# Nanobody variants against a bacterial DUF3846 protein

The target is a bacterial DUF3846 domain-containing protein.

Target sequence: MTTAIKITPAGEIDTIRIDELPDYQREIGGWVAELRLTNGHALLVDEEAGLKVTEPNLLASLYLTEHGRSALLFSTALIVGLHPRTGEWIDVAPDVDEQLRAIAAQI

Starting nanobody, numbered sequentially along the chain: EVQLVESGGGLVQPGGSLTLSCAASGFTFSDDFMAWYRQAPGKKRELVAYISDDGSPHYMKSVKGRFTISRDNAKNSVYLQMNSLRAEDTAVYYCAAFNGRGNLDYWGQGTLVTVSS

Predicted complex (target, then binder):
């Protein structure tokens, strides 16, 4: 069980618990791509979002800009923690929710 | 080869106006989201505005009401009309294109806008 944060294009922020890869794929709505961040976390996104006529996920895009590189991301995204040695997906840190809500207030 | 070329930057007085242009070549412009980013000295690159493939614009709060993003697909170009300029708008402005597939993106070289204060 891994605790993740789900971010939708509508700007919803939900803490969810995920067990296995098919669960991640279901929440994202497609094949999972990993975008590593500079703060020990990763964004998980739909690799093929552009093929599905999806909406920009502005909140996820701004989080990526704060903790990585500038890009527009599309569709639902998840944030997970990264194990520093193994790169495994681990529980998201407790402060990420507050960081996201602070960014959302600027939209 | 994909290229984005910004132009229209320069020195302008506070309260003034400036129009930035970005010409794209080497890809299908009409299918992409286009964006303007800016980077002030010592700061992270930040989003300014984006415009969808259908022409729907979105603005960050710091520029909403002062800046207008538009696109002309026939000229393969995107524009940023900047009005009521302030010293804090001083930055290198970058045009970027995103195809919606995650991390495939193209960036221009940037054009410098200086607002004297």
């Amino acid at each position: 069980m891994t605790t993740a944060i789900k971010i939708t294009p509508a700007g919803e922020i939900d803490t969810i618990r995920i067990d296995e890869l098919p669960d991640y794929q279901r929440e994202i709505g497609g094949w999972v791509a990993e975008l590593r961040l500079t703060n020990g976390h990763a964004l998980l996104v739909d690799e093929e979002a552009g093929l599905k006529v999806t909406e920009p996920n502005l909140l996820a895009s701004l989080y990526l800009t704060e903790h990585g590189r500038s890009a527009l991301l599309f569709s639902t995204a998840l944030i997970v923690g990264l194990h520093p040695r193994t790169g495994e997906w681990i529980d998201v840190a407790p402060d990420v929710d507050e960081q996201l809500r602070a960014i959302a207030a600027q939209i | 080869e994909v290229q984005l070329v910004e132009s229209g930057g320069g020195l302008v007085q506070p309260g003034g106006s400036l129009t930035l242009s970005c010409a794209a070549s080497g890809f299908t412009f009409s299918d992409d989201f286009m964006a303007w980013y800016r980077q002030a000295p010592g700061k992270k690159r930040e989003l300014v505005a984006y415009i969808s493939d259908d022409g729907s614009p979105h603005y960050m709060k710091s520029v909403k009401g002062r800046f207008t993003i538009s696109r002309d697909n026939a000229k393969n170009s995107v524009y940023l009309q900047m009005n009521s300029l302030r010293a804090e708008d001083t930055a290198v402005y970058y045009c970027a294109a995103f195809n919606g597939r995650g991390n495939l993106d193209y960036w221009g070289q940037g054009t410098l806008v200086t607002v004297s204060s």

All structures and binding changes described here are computational predictions, not measurements.

## 1. Gly100→Phe

The first design makes the swap Gly100→Phe in the binder's CDR3, where glycine forms a backbone-to-backbone hydrogen bond with target Gly50. It scores below the starting nanobody, which remains the current lead. No reliable pose emerges, but a large ring may be hard to fit where two backbones run so close.

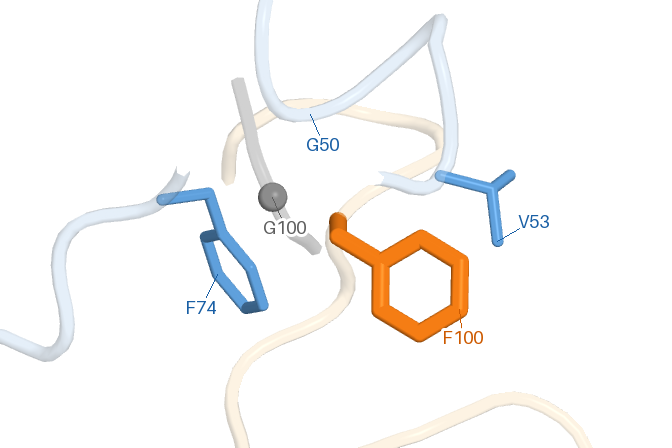
Gly100→Phe beside target Gly50, Val53 and Phe74, with the old side chain gray, the new one orange and target residues blue. Dashes in these pictures mark polar contacts in a single prediction; some don't hold up in repeat predictions, and the text doesn't count them.

## 2. Phe33→Val, Phe98→Trp and Asp105→Tyr

Phe33→Val shrinks a CDR1 side chain resting on target Pro56, Leu72 and Phe74. In CDR3, Phe98→Trp enlarges the ring against target Ala71 and Leu72, and Asp105→Tyr removes the charge paired with target Arg69. Predicted affinity decreases sharply. The binder cannot be placed with confidence, and disturbed packing, the lost salt bridge or both could be responsible.

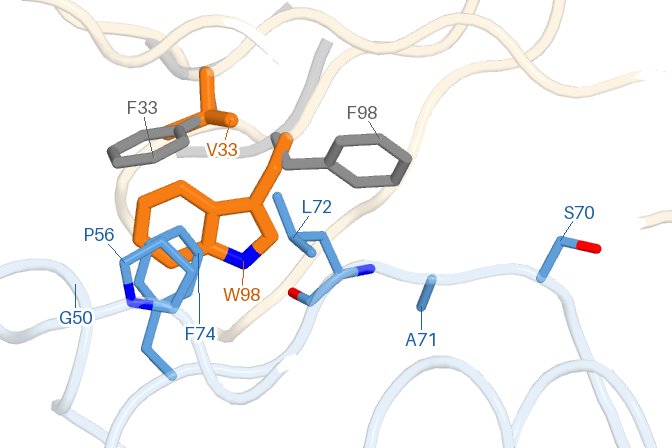
Phe98→Trp and Phe33→Val with target Gly50, Pro56, Ala71, Leu72 and Phe74.

## 3. His58→Phe and Phe98→Val

His58→Phe changes a CDR2 residue lying against target Leu58, while Phe98→Val removes the ring that meets target Ala71 and Leu72. The design scores far below the current lead, and its pose is uncertain. Valine may be too short to reach the hydrophobic patch, although the two swaps cannot be judged separately.

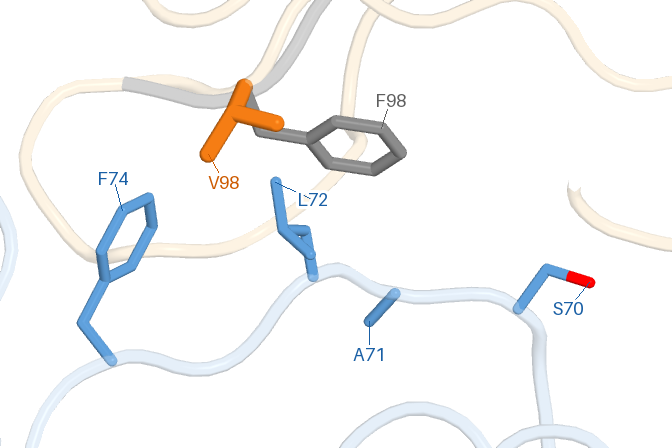
Phe98→Val with target Ser70, Ala71, Leu72 and Phe74.

## 4. Ser56→Lys

Ser56→Lys puts a long, positive side chain at a CDR2 position with no steady target contact. The predicted effect is positive, and this design becomes the current lead. The lysine finds no lasting partner either, though binder Phe98 now also reaches target Phe74. Attraction to the acidic target is plausible, but the contacts offer no direct explanation.

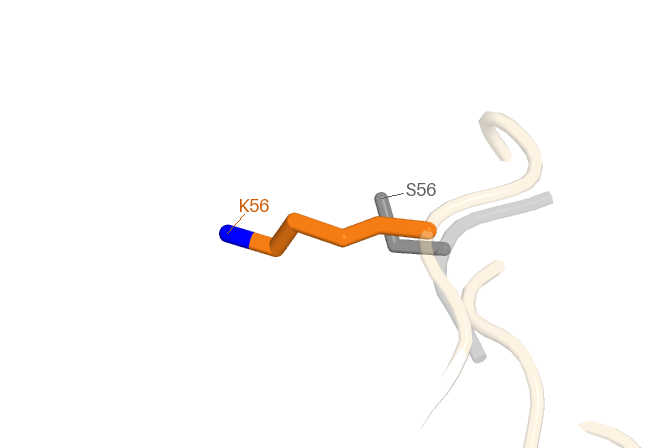
Ser56→Lys, with no target residue near enough to be drawn.

## 5. Asp53→Leu and Arg101→Pro

Asp53→Leu removes a CDR2 charge that has no stable partner on the target. Arg101→Pro replaces a CDR3 residue that only grazes target Gly50 and Leu51. The pair outperforms the current lead in silico, and both swaps are carried forward.

The proline brushes target Ala49, binder Phe33 gains contact with target Glu55, and binder Gly100 loses its hydrogen bond to target Gly50. A stiffer loop or the removal of an acid may help, but neither is tested alone.

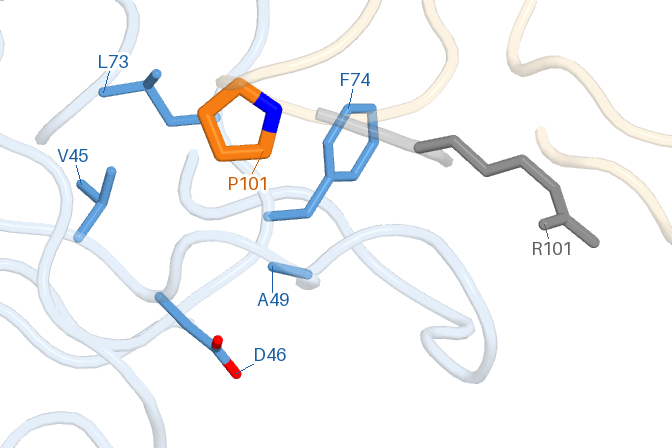
Arg101→Pro with target Val45, Asp46, Ala49, Leu73 and Phe74, the old binder laid onto the new pose.

## 6. Tyr50→Lys, Ser52→Pro and Asn99→Asp

Tyr50→Lys replaces a CDR2 ring lying on target Pro56 and Leu72. Ser52→Pro alters a residue that skims target Thr54, and Asn99→Asp adds charge at a CDR3 position without steady contact. This design is expected to be a much weaker binder, and it yields no dependable pose. Lost aromatic packing is one possible cause, and a backbone strained by proline is another.

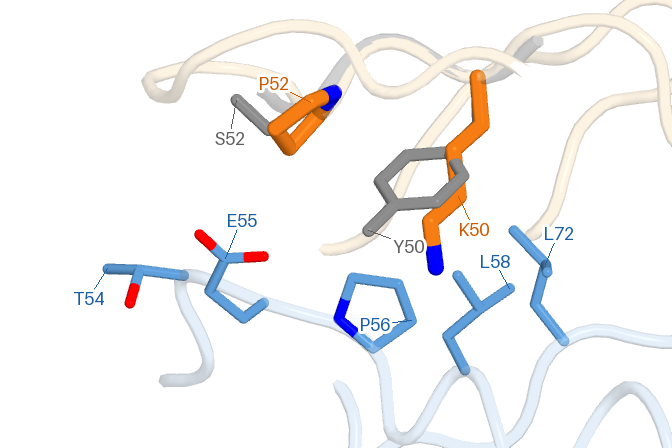
Tyr50→Lys and Ser52→Pro laid onto the earlier pose, with target Thr54, Glu55, Pro56, Leu58 and Leu72.

## 7. Lys56→Gly and Phe98→Tyr

In the current lead, binder Lys56 forms a salt bridge with target Glu55. Lys56→Gly removes that side chain, and Phe98→Tyr adds a hydroxyl to the ring among target Ala71, Leu72 and Phe74. The predicted effect is strongly negative. With no trustworthy pose, the cost could lie in losing the charge pair, burying a polar group, or both.

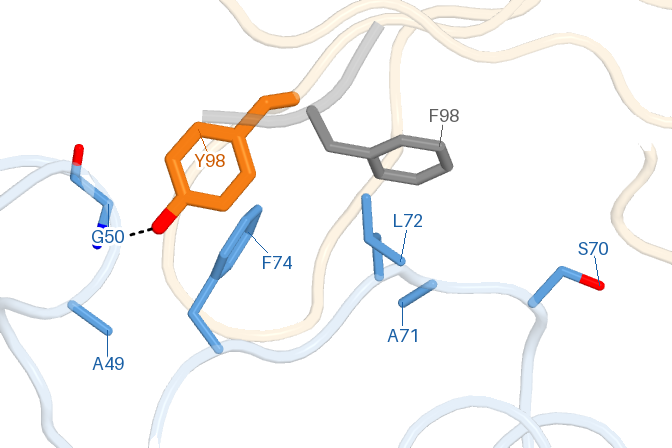
Phe98→Tyr with target Ala49, Gly50, Ala71, Leu72 and Phe74.

## 8. Tyr50→Arg, Asn99→Tyr and Pro101→Leu

Tyr50→Arg exchanges the ring on target Pro56 and Leu72 for a charged chain. In CDR3, Asn99→Tyr enlarges a residue with no steady partner, and Pro101→Leu replaces one lightly touching target Ala49. The design underperforms by a wide margin in silico, and its placement is unresolved. As in design 6, a cation may substitute poorly for tyrosine, though accompanying swaps cloud both comparisons.

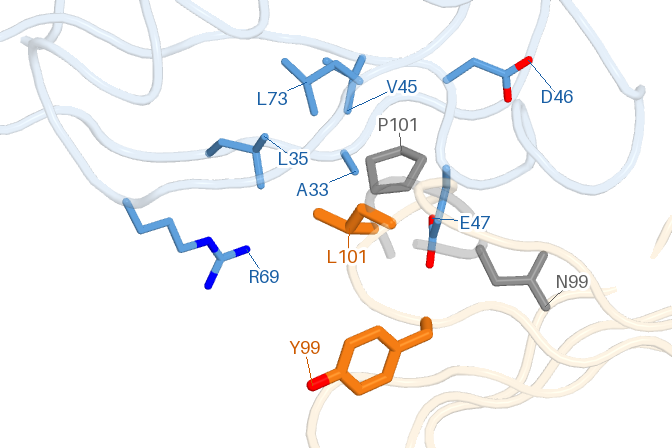
Pro101→Leu and Asn99→Tyr with target Val45, Asp46, Glu47, Arg69 and Leu73.

## 9. Gly100→Ala, Pro101→Arg and Asp105→Glu

Gly100→Ala adds a methyl group where the binder only skirts target Ala49, Gly50 and Phe74. Pro101→Arg restores arginine near target Ala49, and Asp105→Glu lengthens the acid paired with target Arg69. Predicted affinity increases, making this design the current lead.

The alanine nestles against target Val53 and Phe74, the arginine lies along target Leu51, and the glutamate keeps the salt bridge. The methyl plausibly fills a small hydrophobic space that could not hold phenylalanine, but credit belongs to the three swaps together.

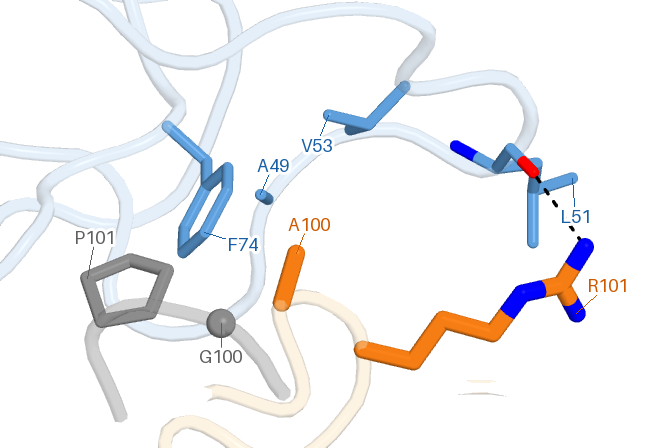
Pro101→Arg and Gly100→Ala with target Ala49, Leu51, Val53 and Phe74, the old binder laid onto the new pose.

## 10. Phe98→Gly

Phe98→Gly deletes the side chain that contacts target Ala71, Leu72 and Phe74. The design scores far below the current lead and has no convincing pose. Because the swap is made alone, it isolates the importance of binder Phe98. The ring probably anchors CDR3 on the hydrophobic patch, and glycine may also loosen the loop.

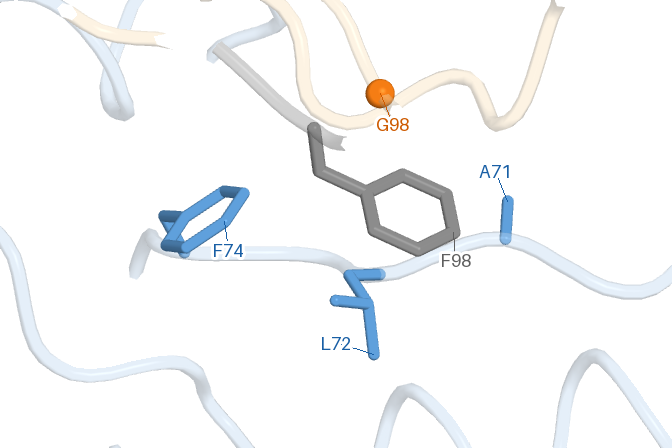
Phe98→Gly with target Ala71, Leu72 and Phe74.

## 11. Phe98→Val and Arg101→Glu

Phe98→Val offers target Ala71, Leu72 and Phe74 a smaller hydrophobic group, while Arg101→Glu reverses the charge beside target Leu51. A large decrease in predicted affinity follows, and the complex is not reliably modelled. Valine may underfill the site, and glutamate may be repelled by the acids of the nearby target loop.

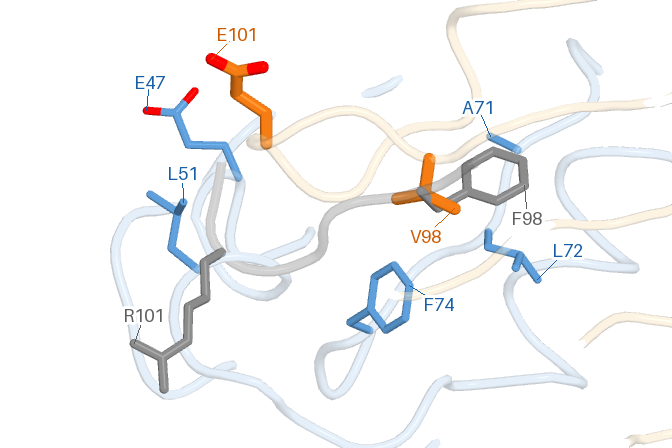
Phe98→Val and Arg101→Glu with target Glu47, Leu51, Ala71, Leu72 and Phe74.

## 12. Phe33→Tyr and Phe98→Trp

Phe33→Tyr extends the ring on target Thr54, Glu55, Pro56 and Phe74, and Phe98→Trp widens the one on target Ala71, Leu72 and Phe74. In silico, the design greatly underperforms the current lead, leaving no clear pose. Both original rings meet target Phe74, so this shared site may have little room for larger aromatics.

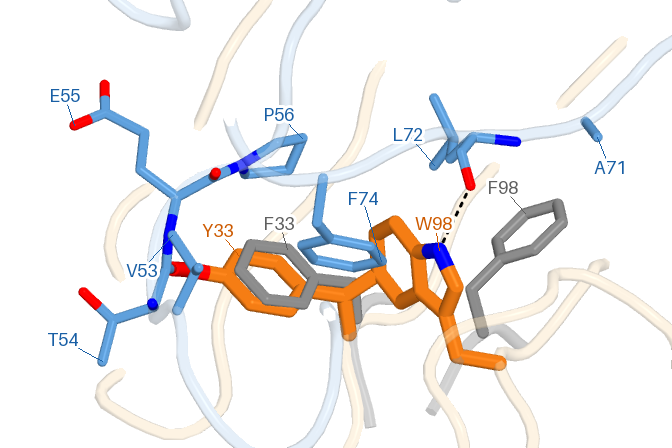
Phe33→Tyr and Phe98→Trp with target Thr54, Glu55, Pro56, Ala71, Leu72 and Phe74.

## 13. Tyr50→His

Tyr50→His places a smaller, more polar ring where the current lead leans on target Pro56 and Leu58. A far weaker binder is expected. The new contacts are uncertain, but this lone swap suggests that the site needs tyrosine's broad packing surface, which also fits the lysine and arginine designs.

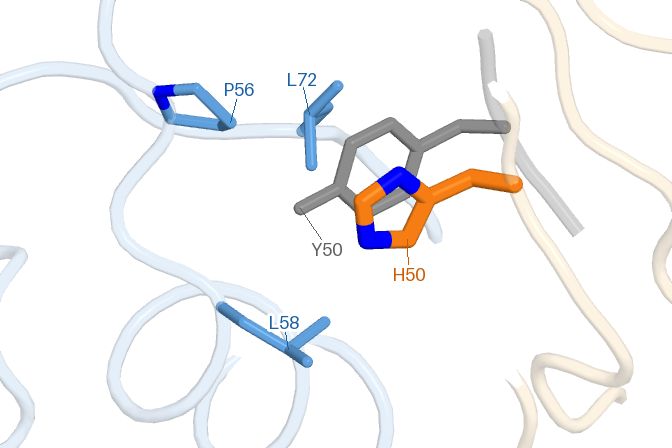
Tyr50→His with target Pro56, Leu58 and Leu72.

## 14. Phe98→Tyr and Ala100→Val

Phe98→Tyr adds a hydroxyl near target Ala71, Leu72 and Phe74, and Ala100→Val adds branching against target Val53 and Phe74. Predicted affinity decreases steeply.

The tyrosine keeps target Ala71 and Leu72 but loses Phe74, and the valine trades both of alanine's partners for target Leu51. Binder Lys61 gains a backbone hydrogen bond with target Gln106, which evidently does not compensate. The added bulk seems to displace CDR3 from target Phe74.

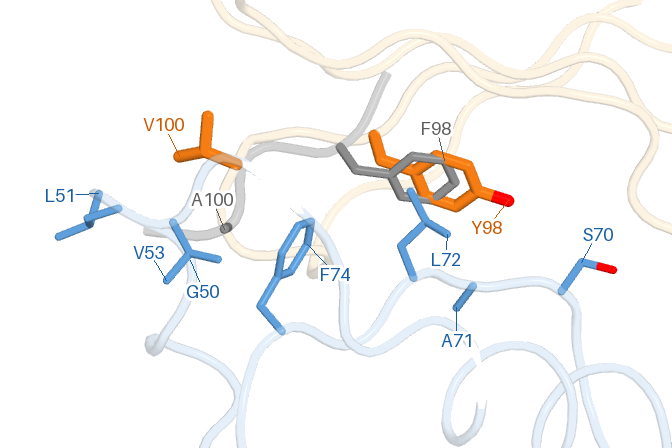
Phe98→Tyr and Ala100→Val with target Leu51, Val53, Ala71, Leu72 and Phe74.

## 15. Gly102→Ile

Gly102→Ile adds a hydrophobic side chain at a CDR3 position lacking steady target contact. The design scores about level with the current lead and is not carried forward. Isoleucine also finds no regular partner, which may explain the neutral result. A salt bridge appears between binder Lys44 and target Glu66 without a net benefit.

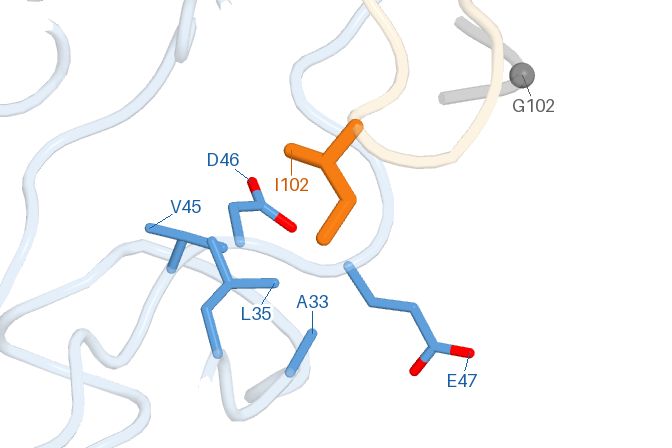
Gly102→Ile with target Ala33, Leu35, Val45, Asp46 and Glu47, the old binder laid onto the new pose.

## 16. Phe33→His and Arg101→Ser

Phe33→His makes the ring on target Thr54, Glu55, Pro56 and Phe74 more polar, and Arg101→Ser shortens the chain along target Leu51. The predicted effect is negative.

The pose shifts, leaving histidine on target Thr54, Leu72 and Phe74, and serine with only glancing contacts. Binder Leu53 and Asp54 pick up target Thr54, but binder Tyr37 and Arg45 let go of target Ser70, and binder His58 leaves target Leu58. The smaller side chains may hold the original orientation less well.

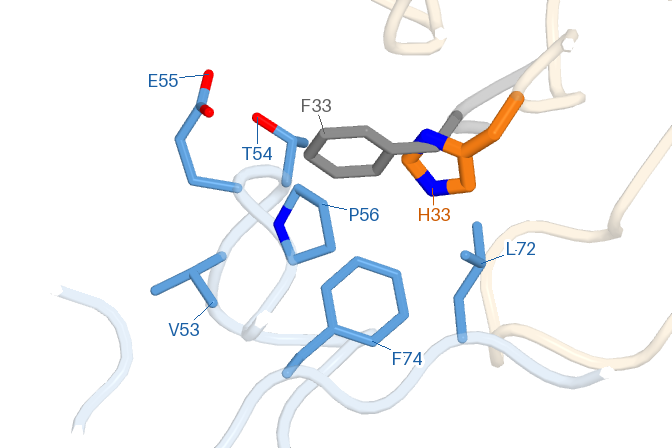
Phe33→His with target Val53, Thr54, Glu55, Pro56, Leu72 and Phe74.

## 17. Asn103→Arg and Glu105→Asp

Asn103→Arg replaces a CDR3 residue hydrogen-bonded to the backbone of target Glu47, while Glu105→Asp shortens the acid paired with target Arg69. The design scores above the current lead and takes its place. Aspartate retains the salt bridge and arginine makes no persistent contact, so these contacts do not explain the gain. Longer-range attraction to target Asp46, Glu47 and Glu48 is one possibility.

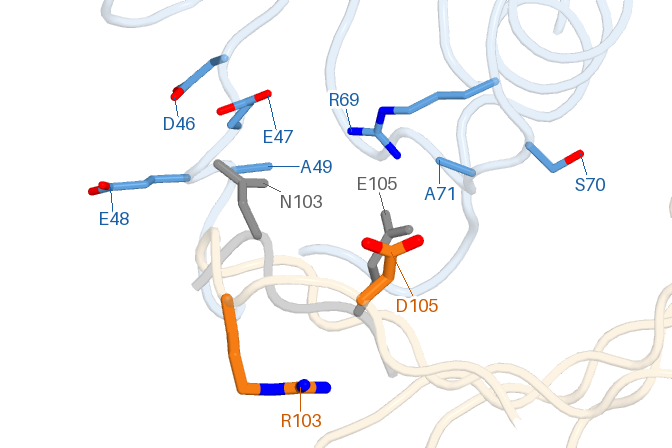
Glu105→Asp and Asn103→Arg with target Asp46, Glu47, Glu48, Arg69 and Ser70.

## 18. Ala100→Arg and Asp105→Ser

Ala100→Arg enlarges a residue that sits against target Val53 and Phe74 and shares a backbone hydrogen bond with target Ala49. Asp105→Ser removes the charge facing target Arg69. The design is expected to be a far weaker binder, and no pose is well supported. Crowding at the alanine site and loss of the salt bridge are both plausible causes.

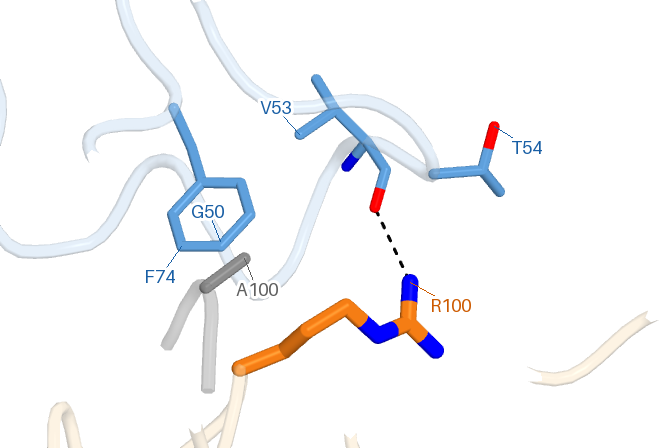
Ala100→Arg with target Gly50, Val53, Thr54 and Phe74.

## 19. Ser52→Gln and Ala100→Met

Ser52→Gln lengthens a CDR2 residue in faint contact with target Thr54, and Ala100→Met extends the methyl on target Val53 and Phe74 into a flexible chain. The result scores far below the current lead, with its binding mode undetermined. Glutamine may contribute, but every design with a residue larger than alanine at binder position 100 underperforms, suggesting a size limit.

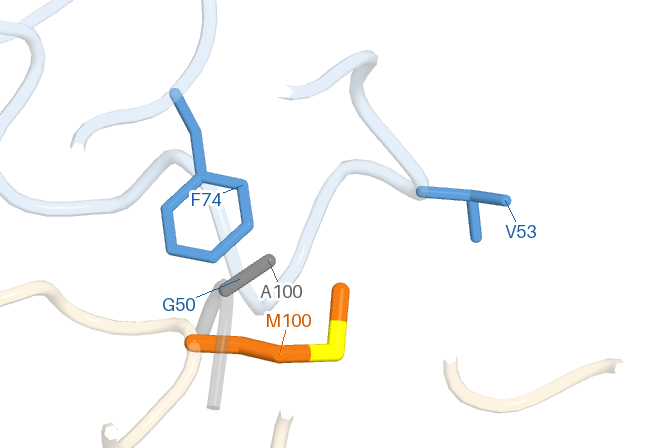
Ala100→Met with target Gly50, Val53 and Phe74.

## What this target wants from a binder

Design 17 is the best of the series and scores far above the starting nanobody, with an interface predicted at moderate confidence. It carries Asp53→Leu, Ser56→Lys, Gly100→Ala and Asn103→Arg.

Final sequence: EVQLVESGGGLVQPGGSLTLSCAASGFTFSDDFMAWYRQAPGKKRELVAYISLDGKPHYMKSVKGRFTISRDNAKNSVYLQMNSLRAEDTAVYYCAAFNARGRLDYWGQGTLVTVSS

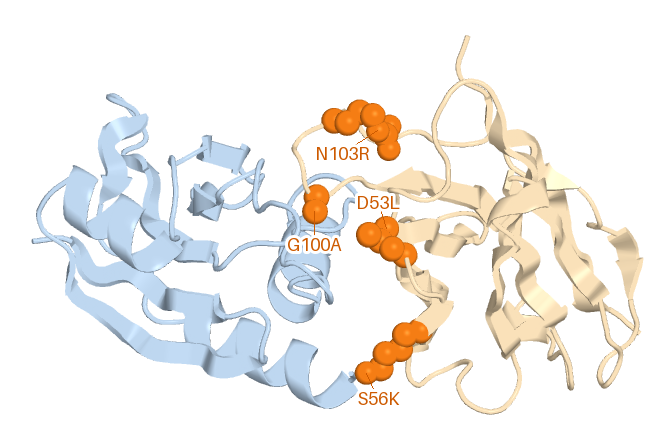
The final complex, with the target pale blue, the binder pale orange and side chains that differ from the start as orange spheres.

The predictions favor a closely fitted aromatic core against the target's loops. Binder Phe98 covers target Ala71, Leu72 and Phe74, while binder Phe33 spans target Val53 through Pro56 and also meets Phe74. Binder Tyr50 rests on target Pro56 and Leu72 and hydrogen-bonds to Glu55. Single swaps support the roles of Phe98 and Tyr50, whereas the evidence for Phe33 comes from combinations. Beside these rings, binder position 100 appears best suited to alanine, which fits against target Val53 and Phe74.

Around the core, the favored designs keep an acid at binder position 105 for target Arg69, either aspartate or glutamate. Lysine is favored at binder position 56, and the best design has arginines at 101 and 103, although their separate contributions are unknown. Binder His58 and the framework residues Lys44, Met60 and Lys61 meet the target's helices, while binder Tyr37 and Trp107 touch target Ser70. No swap tests those framework positions.

The predictions argue against resizing the three core rings or making them more polar, and against exceeding alanine's size at position 100. They also give no reason to add hydrophobic bulk at position 102, where it finds nothing to rest against.